Scientist: What is the target, and where is its site?

Colleague: It is an Actinomycetes protein containing a PadR transcription regulator N-terminal domain. The site spans a helical surface, neighbouring strands and a loop.

Scientist: The target sequence is: MLGMVEKHGAGMDSQLRKGVLELVVLTLLEREPTYGGALLDHLKGNEELAVSQGTLYPLLARLRKAGYLDISWEPSPSGPPRKIYAVTDSGRAHLHRLTDLWNSFSAAVSALIR

The starting design, a 73-residue minibinder, is: SEARERIREYGRQWEDFLAEAAASGDPDDQRESVAIFAARSRRFFESLPGFDEAELRRFVRTQLRAKGLLPFL

Predicted structure:
């Protein structure tokens, strides 16, 4: 049992951050629709929230498939067009639920680990 | 060469676009993204001195293969 904790522990940090990342990404996009590159740059500005495109883009795809994000194309004459992600009504409802869960969960955890 | 460096910079410019397309999970979206990339790459290569159709084809296929997007070409 103890010998397997490290494998689960190594995945635990990643899973905790991924669970919070969804909340963070939806919060940012609800404030201002934007493209994946801008999200990466924004998150990079906070070491604790920094993620790779290999983490962010699959999350965006999952959120879109779930109906929480809509996309639109912003043309660019000098570079690649950009997918602009915007939160849907369903996405806002989901974000509200995630925010409530985070507030409750984080308070319970903080009280316990103090 | 200068042309080779411009092609490398062009490739870097499209890295996020292709990574995003690879993550899409929607074949129609992936086909559209690949079509956009192929068309814009042709325009770029045609603007270079000594345009070479074979070099364009190799470039596009190499970029798409690296992202698993070649089937959508």
């Amino acid at each position: 049992m103890l010998g397997m904790v490290e494998k689960h522990g190594a995945g635990m940090d990643s899973q905790l951050r991924k669970g919070v990342l969804e909340l963070v990404v939806l919060t940012l996009l609800e404030r201002e629709p934007t493209y994946g590159g801008a999200l990466l740059d924004h998150l990079k500005g906070n070491e604790e929230l920094a993620v790779s495109q290999g983490t962010l883009y699959p999350l965006l795809a999952r959120l879109r498939k779930a109906g929480y994000l809509d996309i639109s194309w912003e043309p660019s004459p000098s570079g690649p067009p950009r997918k602009i992600y915007a939160v849907t009504d369903s996405g806002r409802a989901h974000l509200h639920r995630l925010t409530d869960l985070w507030n409750s969960f984080s308070a319970a955890v903080s009280a316990l680990i103090r | 060469s200068e042309a080779r460096e411009r092609i490398r910079e062009y490739g870097r410019q499209w890295e996020d676009f292709l990574a995003e397309a690879a993550a899409s999970g929607d074949p129609d979206d992936q086909r559209e993204s690949v079509a956009i990339f192929a068309a814009r790459s042709r325009r770029f290569f045609e603007s270079l001195p000594g345009f070479d159709e074979a070099e364009l084809r190799r470039f596009v296929r190499t970029q798409l293969r690296a992202k698993g997007l070649l089937p959508f070409l």

How should I read each round?

Colleague: Every structure and outcome here is a computed prediction, with no laboratory measurement behind it. Each round makes substitutions in the best binder so far, the template, and is compared with it.

Scientist: In the binder's first helix, Glu15 hydrogen-bonds to target Gln53, while Glu20 touches target Tyr57, Lys83 and Tyr85, hydrogen-bonding to the last. Is E15T/E20W likely to strengthen binding?

Colleague: No, it probably weakens it. Thr15 has no lasting contact, Trp20 keeps only Tyr57, and binder Gln13 loses its hydrogen bond to the backbone of target Ser78. The lost polar contacts may explain this, though neither substitution is isolated.

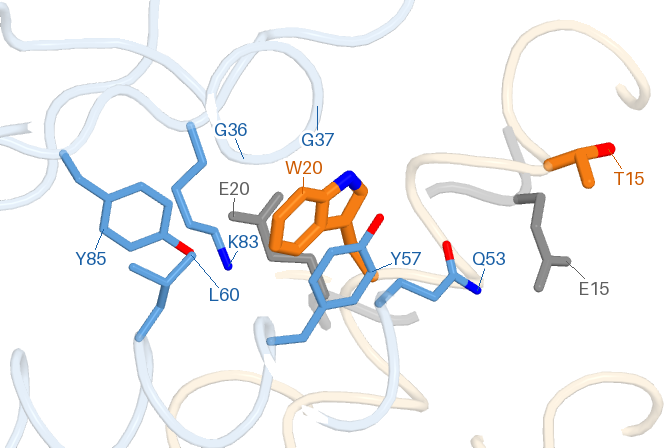
E15T/E20W is shown near target Gln53, Tyr57, Lys83 and Tyr85, with old side chains gray, new ones orange and target residues blue. Here and below, any dashes link polar atoms that lie close in one sampled model; some don't hold up in repeat predictions, and the text doesn't count them.

Scientist: Phe17, in the first helix, lies against target Trp73, Pro80 and Pro81. Asp29, in the second, forms a salt bridge with target Lys83. Could you check whether F17M/D29Y gives the target a stronger partner?

Colleague: No, a far weaker one is predicted. Met17 retains only Trp73, Tyr29 touches Trp73 and Lys83 and hydrogen-bonds to the lysine, and binder Gln13 again loses its bond. Giving up both the proline contacts and a charge pair is plausibly costly.

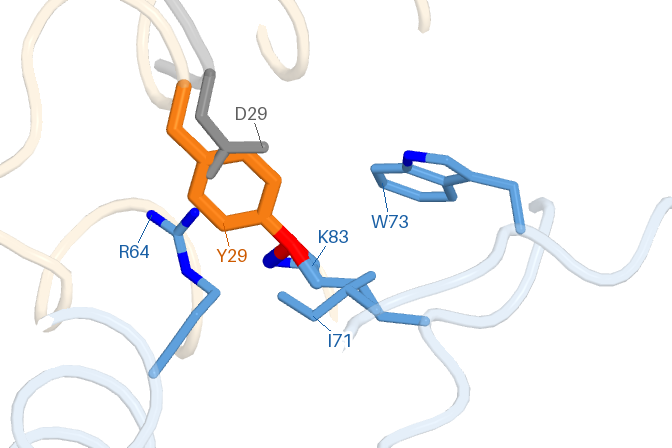
D29Y is shown with target Arg64, Trp73 and Lys83.

Scientist: Arg40, in the binder's second helix, hydrogen-bonds to the backbone of target Gly79. Explain briefly how R40Y changes binding.

Colleague: It boosts predicted binding and enters the template. Tyr40 trades that bond for packing against target Pro81. Aromatic rings sit well against proline, which may be the advantage.

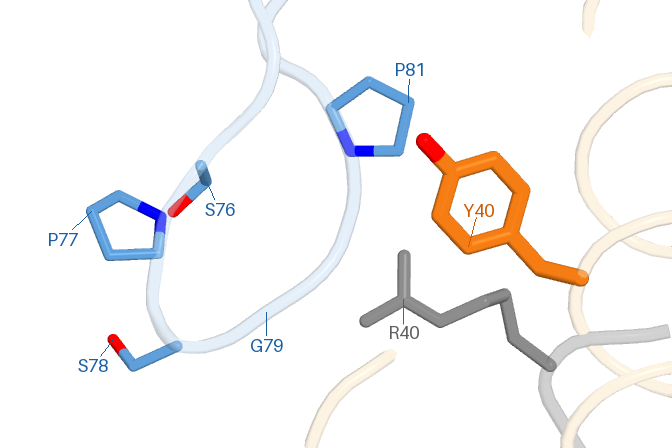
R40Y appears beside target Gly79 and Pro81.

Scientist: Binder Gln13 now only grazes target Ser78 and Pro80, while Glu20 touches target Tyr57 and hydrogen-bonds to Tyr85. Hypothetically, would Q13R/E20Q make binding worse or better?

Colleague: Better, by prediction, so both are kept. Arg13 hydrogen-bonds to the Ser78 backbone, Gln20 touches and hydrogen-bonds to Tyr57, and binder Ser24 gains contact with that tyrosine. The benefit could come from the loop, the helix or both.

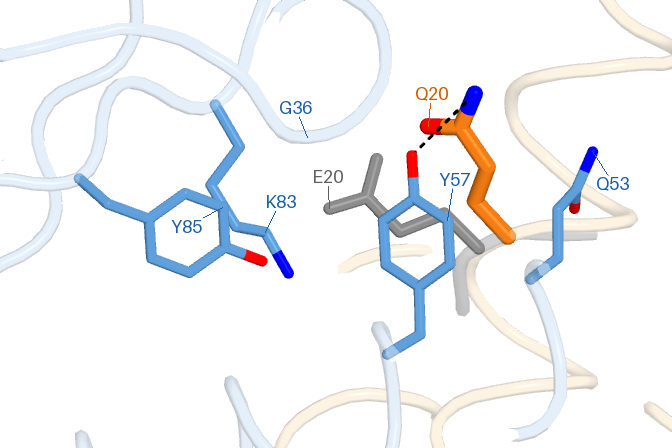
E20Q is shown with target Tyr57, Lys83 and Tyr85.

Scientist: Ala38, in the binder's second helix, has no lasting target contact. Does A38R show enhanced affinity over the template?

Colleague: No, predicted affinity is comparable, and the template stands. Arg38 finds no partner on the target either, presumably why it matters little.

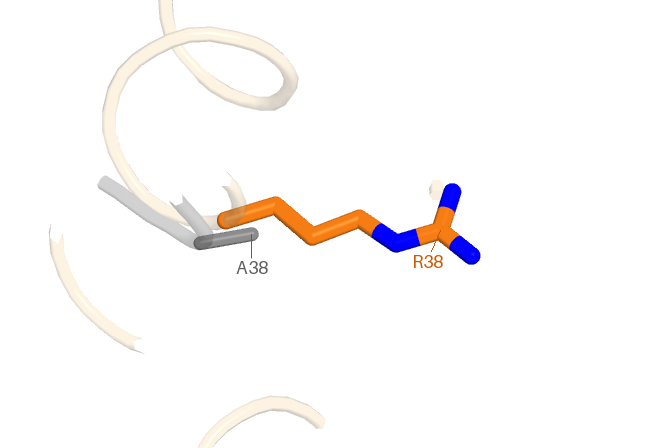
A38R is shown with no target residue close enough to draw.

Scientist: Binder Asp29 now forms salt bridges with target Arg64 and Lys83, and Tyr40 rests on target Pro81. If D29Q/Y40I were made, would it lose grip?

Colleague: Yes, its grip is expected to loosen. Gln29 touches target Ala61 and Arg64 and hydrogen-bonds to the Ala61 backbone, while Ile40 still meets Pro81. Binder Ser24 leaves target Tyr57, and binder Glu32 loses its hydrogen bond to target Trp73. The missing charge is a likely cause, but the missing ring may contribute.

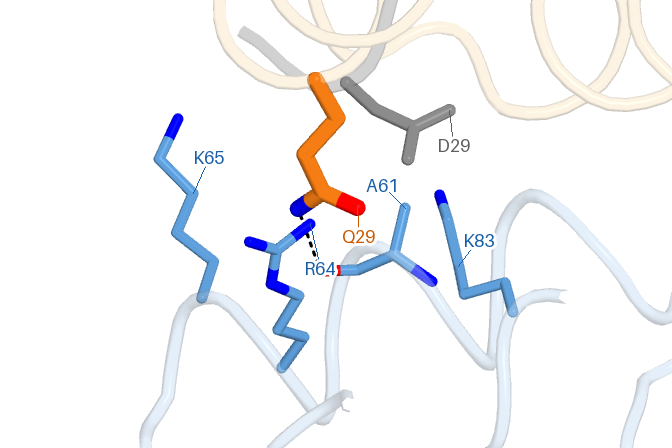
D29Q appears among target Ala61, Arg64 and Lys83.

Scientist: Ala19, in the binder's first helix, just brushes target Gln53. Is A19S likely to strengthen binding?

Colleague: No, it is probably neutral, so alanine stays. Ser19 makes the same faint contact, and its hydroxyl apparently adds nothing useful.

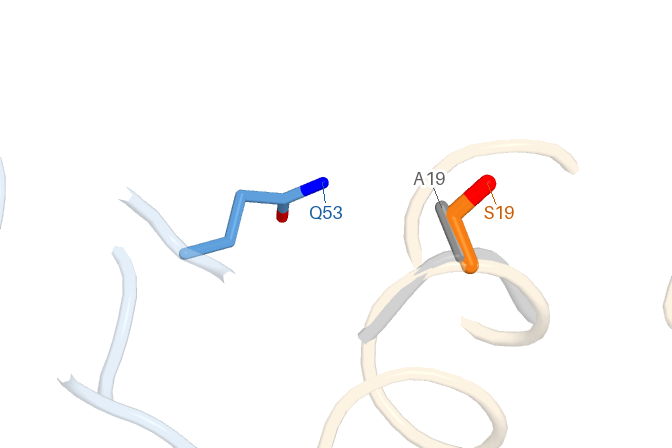
A19S is shown beside target Gln53.

Scientist: Asp26, in the binder's loop, touches target Ala61 and pairs with Lys65. Glu32, in its second helix, pairs with target Arg64 and both touches and hydrogen-bonds to Trp73. Does D26Y/E32H give the target a stronger partner?

Colleague: No, a much weaker one is predicted. Tyr26 lies against Lys65 and His32 against Trp73, with both salt bridges gone. Binder Gln20 switches its hydrogen bond from target Tyr57 to Tyr85, and binder Ser24 loses Tyr57. New hydrogen bonds from binder Asp16 to target Gln53 and Tyr57 seem unable to replace the charge pairs.

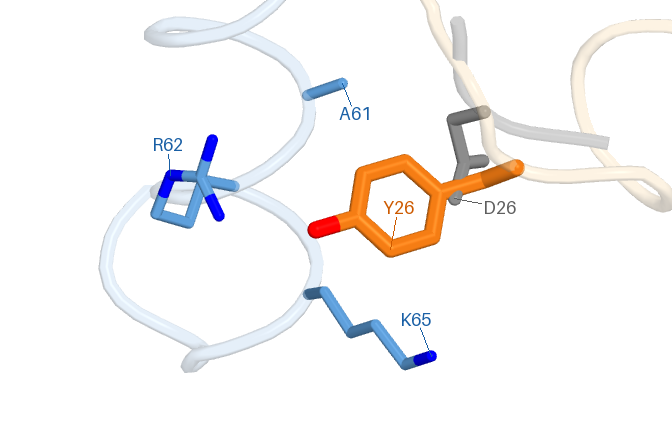
D26Y appears with target Ala61, Arg62 and Lys65.

Scientist: Binder Asp29 pairs with target Arg64 and Lys83, and Ser33, a turn along, hardly reaches that lysine. How does D29E/S33A change binding?

Colleague: It boosts modelled binding, and both join the template. Glu29 keeps both bridges and adds target Ala61, while Ala33 has no lasting contact. Binder Glu32 gains a bridge to Lys83 but loses its hydrogen bond to target Trp73, and binder Arg13 settles against target Ser78. The longer acid may fit the basic patch better, though alanine's preference for helices could also help.

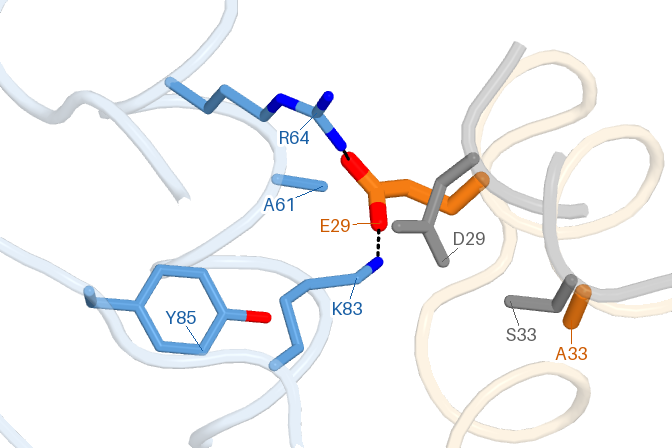
D29E/S33A is shown with target Ala61, Arg64 and Lys83.

Scientist: Ser24, in the binder's first helix, sits against target Tyr57. Would S24I make binding worse or better?

Colleague: Far worse, in the prediction. Ile24 touches Tyr57 and target Ala61, while binder Asp26 and Glu29 lose Ala61 and Arg13 loses its packing against target Ser78. Despite some gains elsewhere, the bulkier side chain seems to crowd out its neighbours.

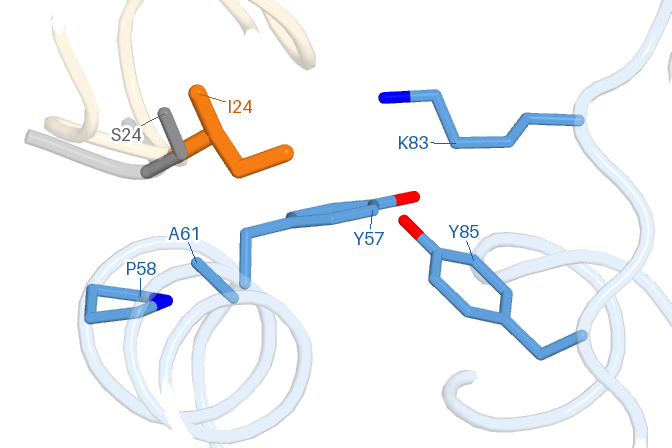
S24I appears near target Tyr57, Pro58 and Ala61.

Scientist: Binder Arg13 touches target Ser78 and hydrogen-bonds to its backbone. Does R13M show enhanced affinity?

Colleague: No, computed affinity is comparable, so arginine remains. Met13 lies against target Gly79 and Pro80, and binder Phe17 gains target Pro81. Nonpolar packing apparently makes up for the lost hydrogen bond.

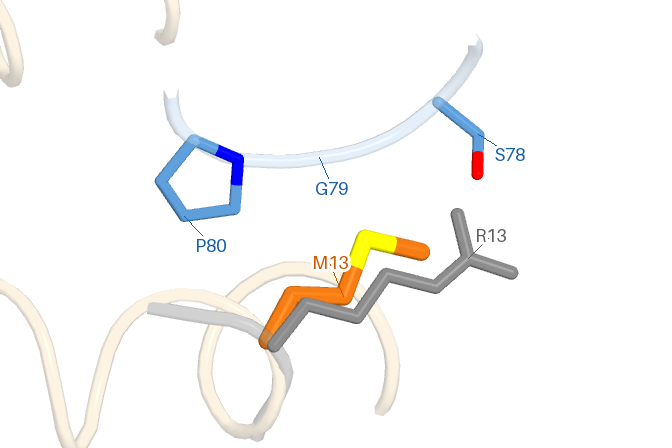
R13M is shown beside target Ser78, Gly79 and Pro80.

Scientist: Binder Glu32 bridges target Arg64 and Lys83 and touches Trp73, while Tyr40 meets target Pro81. Would an E32P/Y40F variant lose grip?

Colleague: Yes, its predicted grip loosens greatly. Phe40 keeps Pro81, but Pro32 holds no target contact. Proline removes the charge and tends to disrupt helices, making it the likelier cause, although the two changes come together.

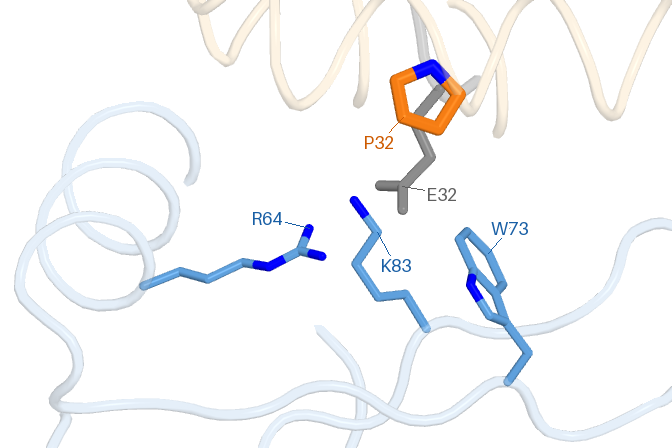
E32P appears with target Arg64, Trp73 and Lys83.

Scientist: Back at binder Ser24, against target Tyr57, is S24T likely to strengthen binding?

Colleague: No, it is probably neutral, and serine stays. Thr24 keeps Tyr57 without reaching target Ala61 as isoleucine does, suggesting room for one extra methyl group but little more.

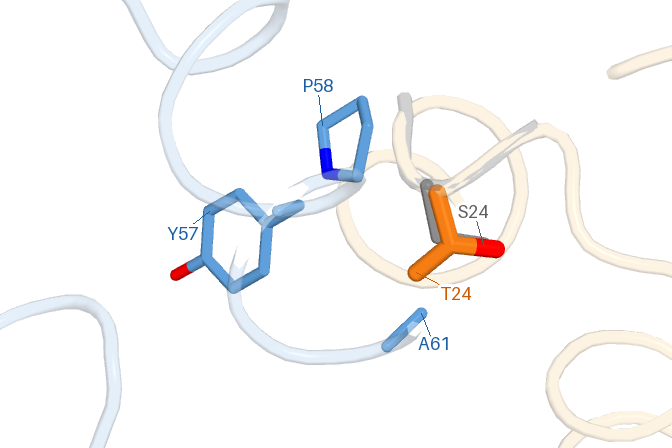
S24T is shown near target Tyr57, Pro58 and Ala61.

Scientist: Binder Glu32 holds target Arg64, Lys83 and Trp73. Could you check whether E32R makes a stronger partner?

Colleague: No, a far weaker one is expected. Arg32 only skims Trp73, and the binder shifts position. Its Arg13, Ser24 and Asp26 lose packing contacts, while its Asp16 and Ala19 move onto target Tyr57. The basic patch probably repels the reversed charge.

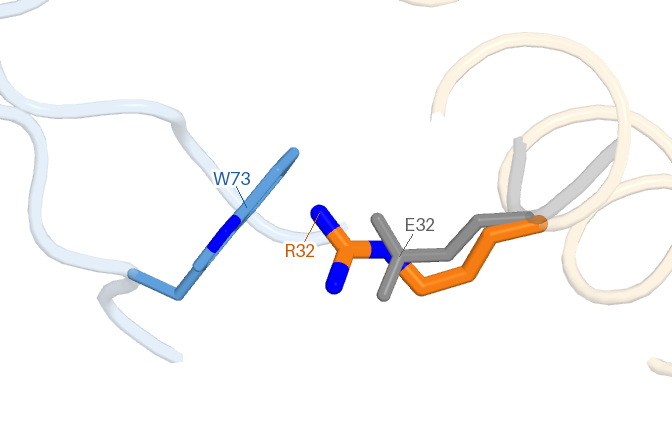
E32R is shown near target Trp73, with the old binder laid onto the new pose.

Scientist: Binder Asp26 pairs with target Lys65, and Glu29 with target Arg64 and Lys83. Both touch target Ala61. How does D26N/E29S change binding?

Colleague: It sharply erodes predicted binding. The binder cannot be placed reliably, so there are no new contacts to interpret. Neutralizing both acids may remove the attraction that orients it.

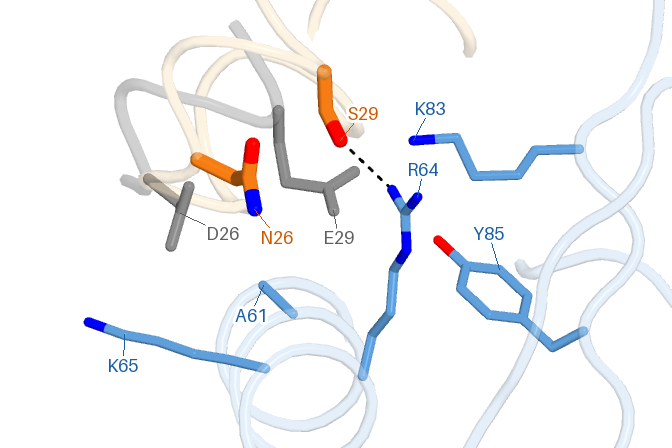
D26N/E29S appears with target Ala61, Arg64, Lys65 and Lys83.

Scientist: Binder Phe17 rests against target Trp73 and Pro80. Would F17K make binding worse or better?

Colleague: Worse, as modelled. Lys17 keeps Pro80 but loses Trp73. A flexible, charged chain is probably a poor replacement for a ring between these largely nonpolar residues.

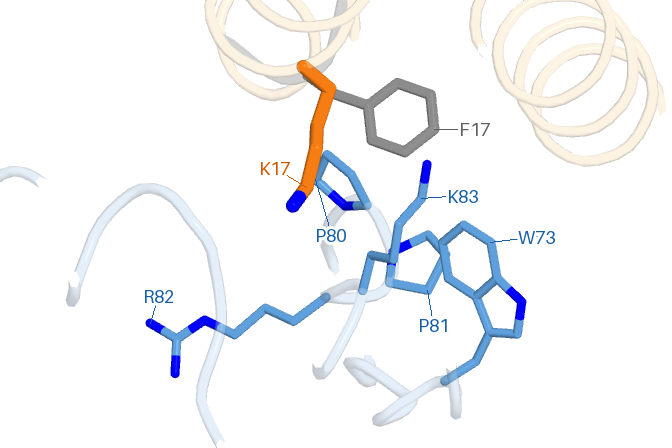
F17K is shown among target Trp73, Pro80 and Pro81.

Scientist: With binder Arg13 bonded to target Ser78, and Phe17 against target Trp73 and Pro80, does R13Y/F17I show enhanced affinity?

Colleague: No, predicted affinity is greatly diminished. Tyr13 lies along target Ser78, Gly79 and Pro80 without the hydrogen bond, Ile17 keeps both partners, and binder Ile36 loses target Pro81. Since Met13 gives up the same bond harmlessly, the contacts do not readily explain so large a drop.

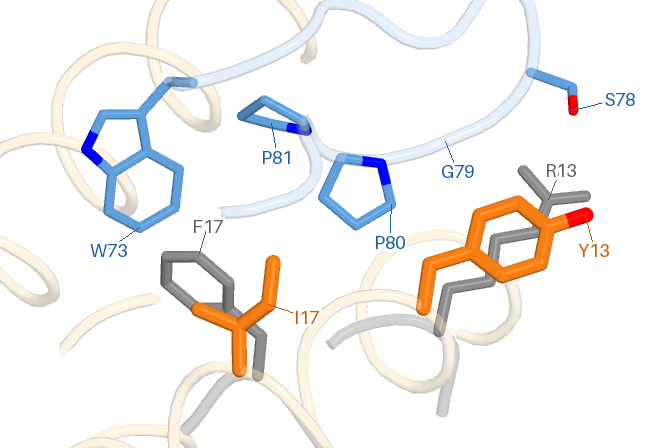
R13Y/F17I appears beside target Trp73, Ser78, Gly79 and Pro80.

Scientist: Binder Glu29 touches target Ala61 and bridges Arg64 and Lys83. If E29W were made, would it lose grip?

Colleague: Yes, its grip is predicted to loosen severely. Trp29 touches Ala61 and Lys83 but cannot form salt bridges. Binder Glu32 also loses its bridge to Arg64, though it regains the hydrogen bond to target Trp73. Bulk seems no substitute for charge here.

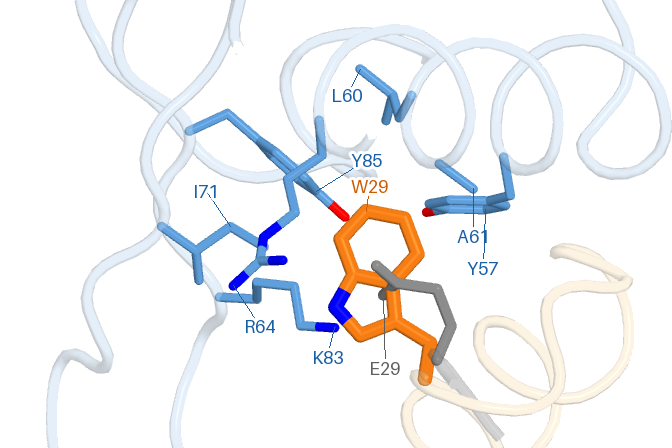
E29W is shown with target Ala61, Arg64 and Lys83.

Scientist: Which design is best overall?

Colleague: The template carrying Q13R/E20Q/D29E/S33A/R40Y. It is predicted to bind far better than the starting design, with a confidently modelled interface. Its sequence is: SEARERIREYGRRWEDFLAQAAASGDPDEQREAVAIFAAYSRRFFESLPGFDEAELRRFVRTQLRAKGLLPFL

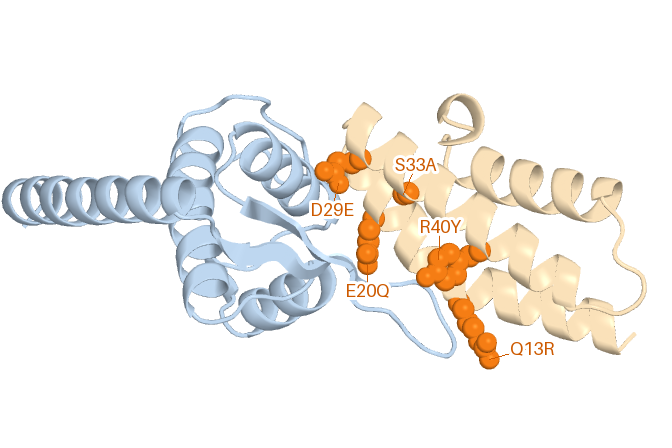
The whole final complex shows the target in pale blue and the binder in pale orange, with side chains that differ from the start as orange spheres.

Scientist: So what does this target want from a binder?

Colleague: Above all, the predictions favor acids facing its basic patch. Binder Glu29 and Glu32 pair with target Arg64 and Lys83, and binder Asp26 and Asp28 with target Lys65. Single substitutions support the two glutamates, whereas Asp26 changes only alongside other residues and Asp28 is untested.

They also favor nonpolar cover for target Trp73, Pro80 and Pro81, supplied by binder Trp14, Phe17, Ile36 and Tyr40. At positions 17 and 40, an aromatic ring does better than the basic residue it is compared with. Around target Tyr57, the preferred design has a hydrogen-bonding Gln20 and small residues at 23 and 24. Binder position 13 accepts arginine or methionine against the target's loop, and the changes tried at 19 and 38 make little difference.

The predictions argue against neutralizing or reversing those acids, putting proline at binder position 32, giving up the ring at 17, or crowding position 24 with something as large as isoleucine.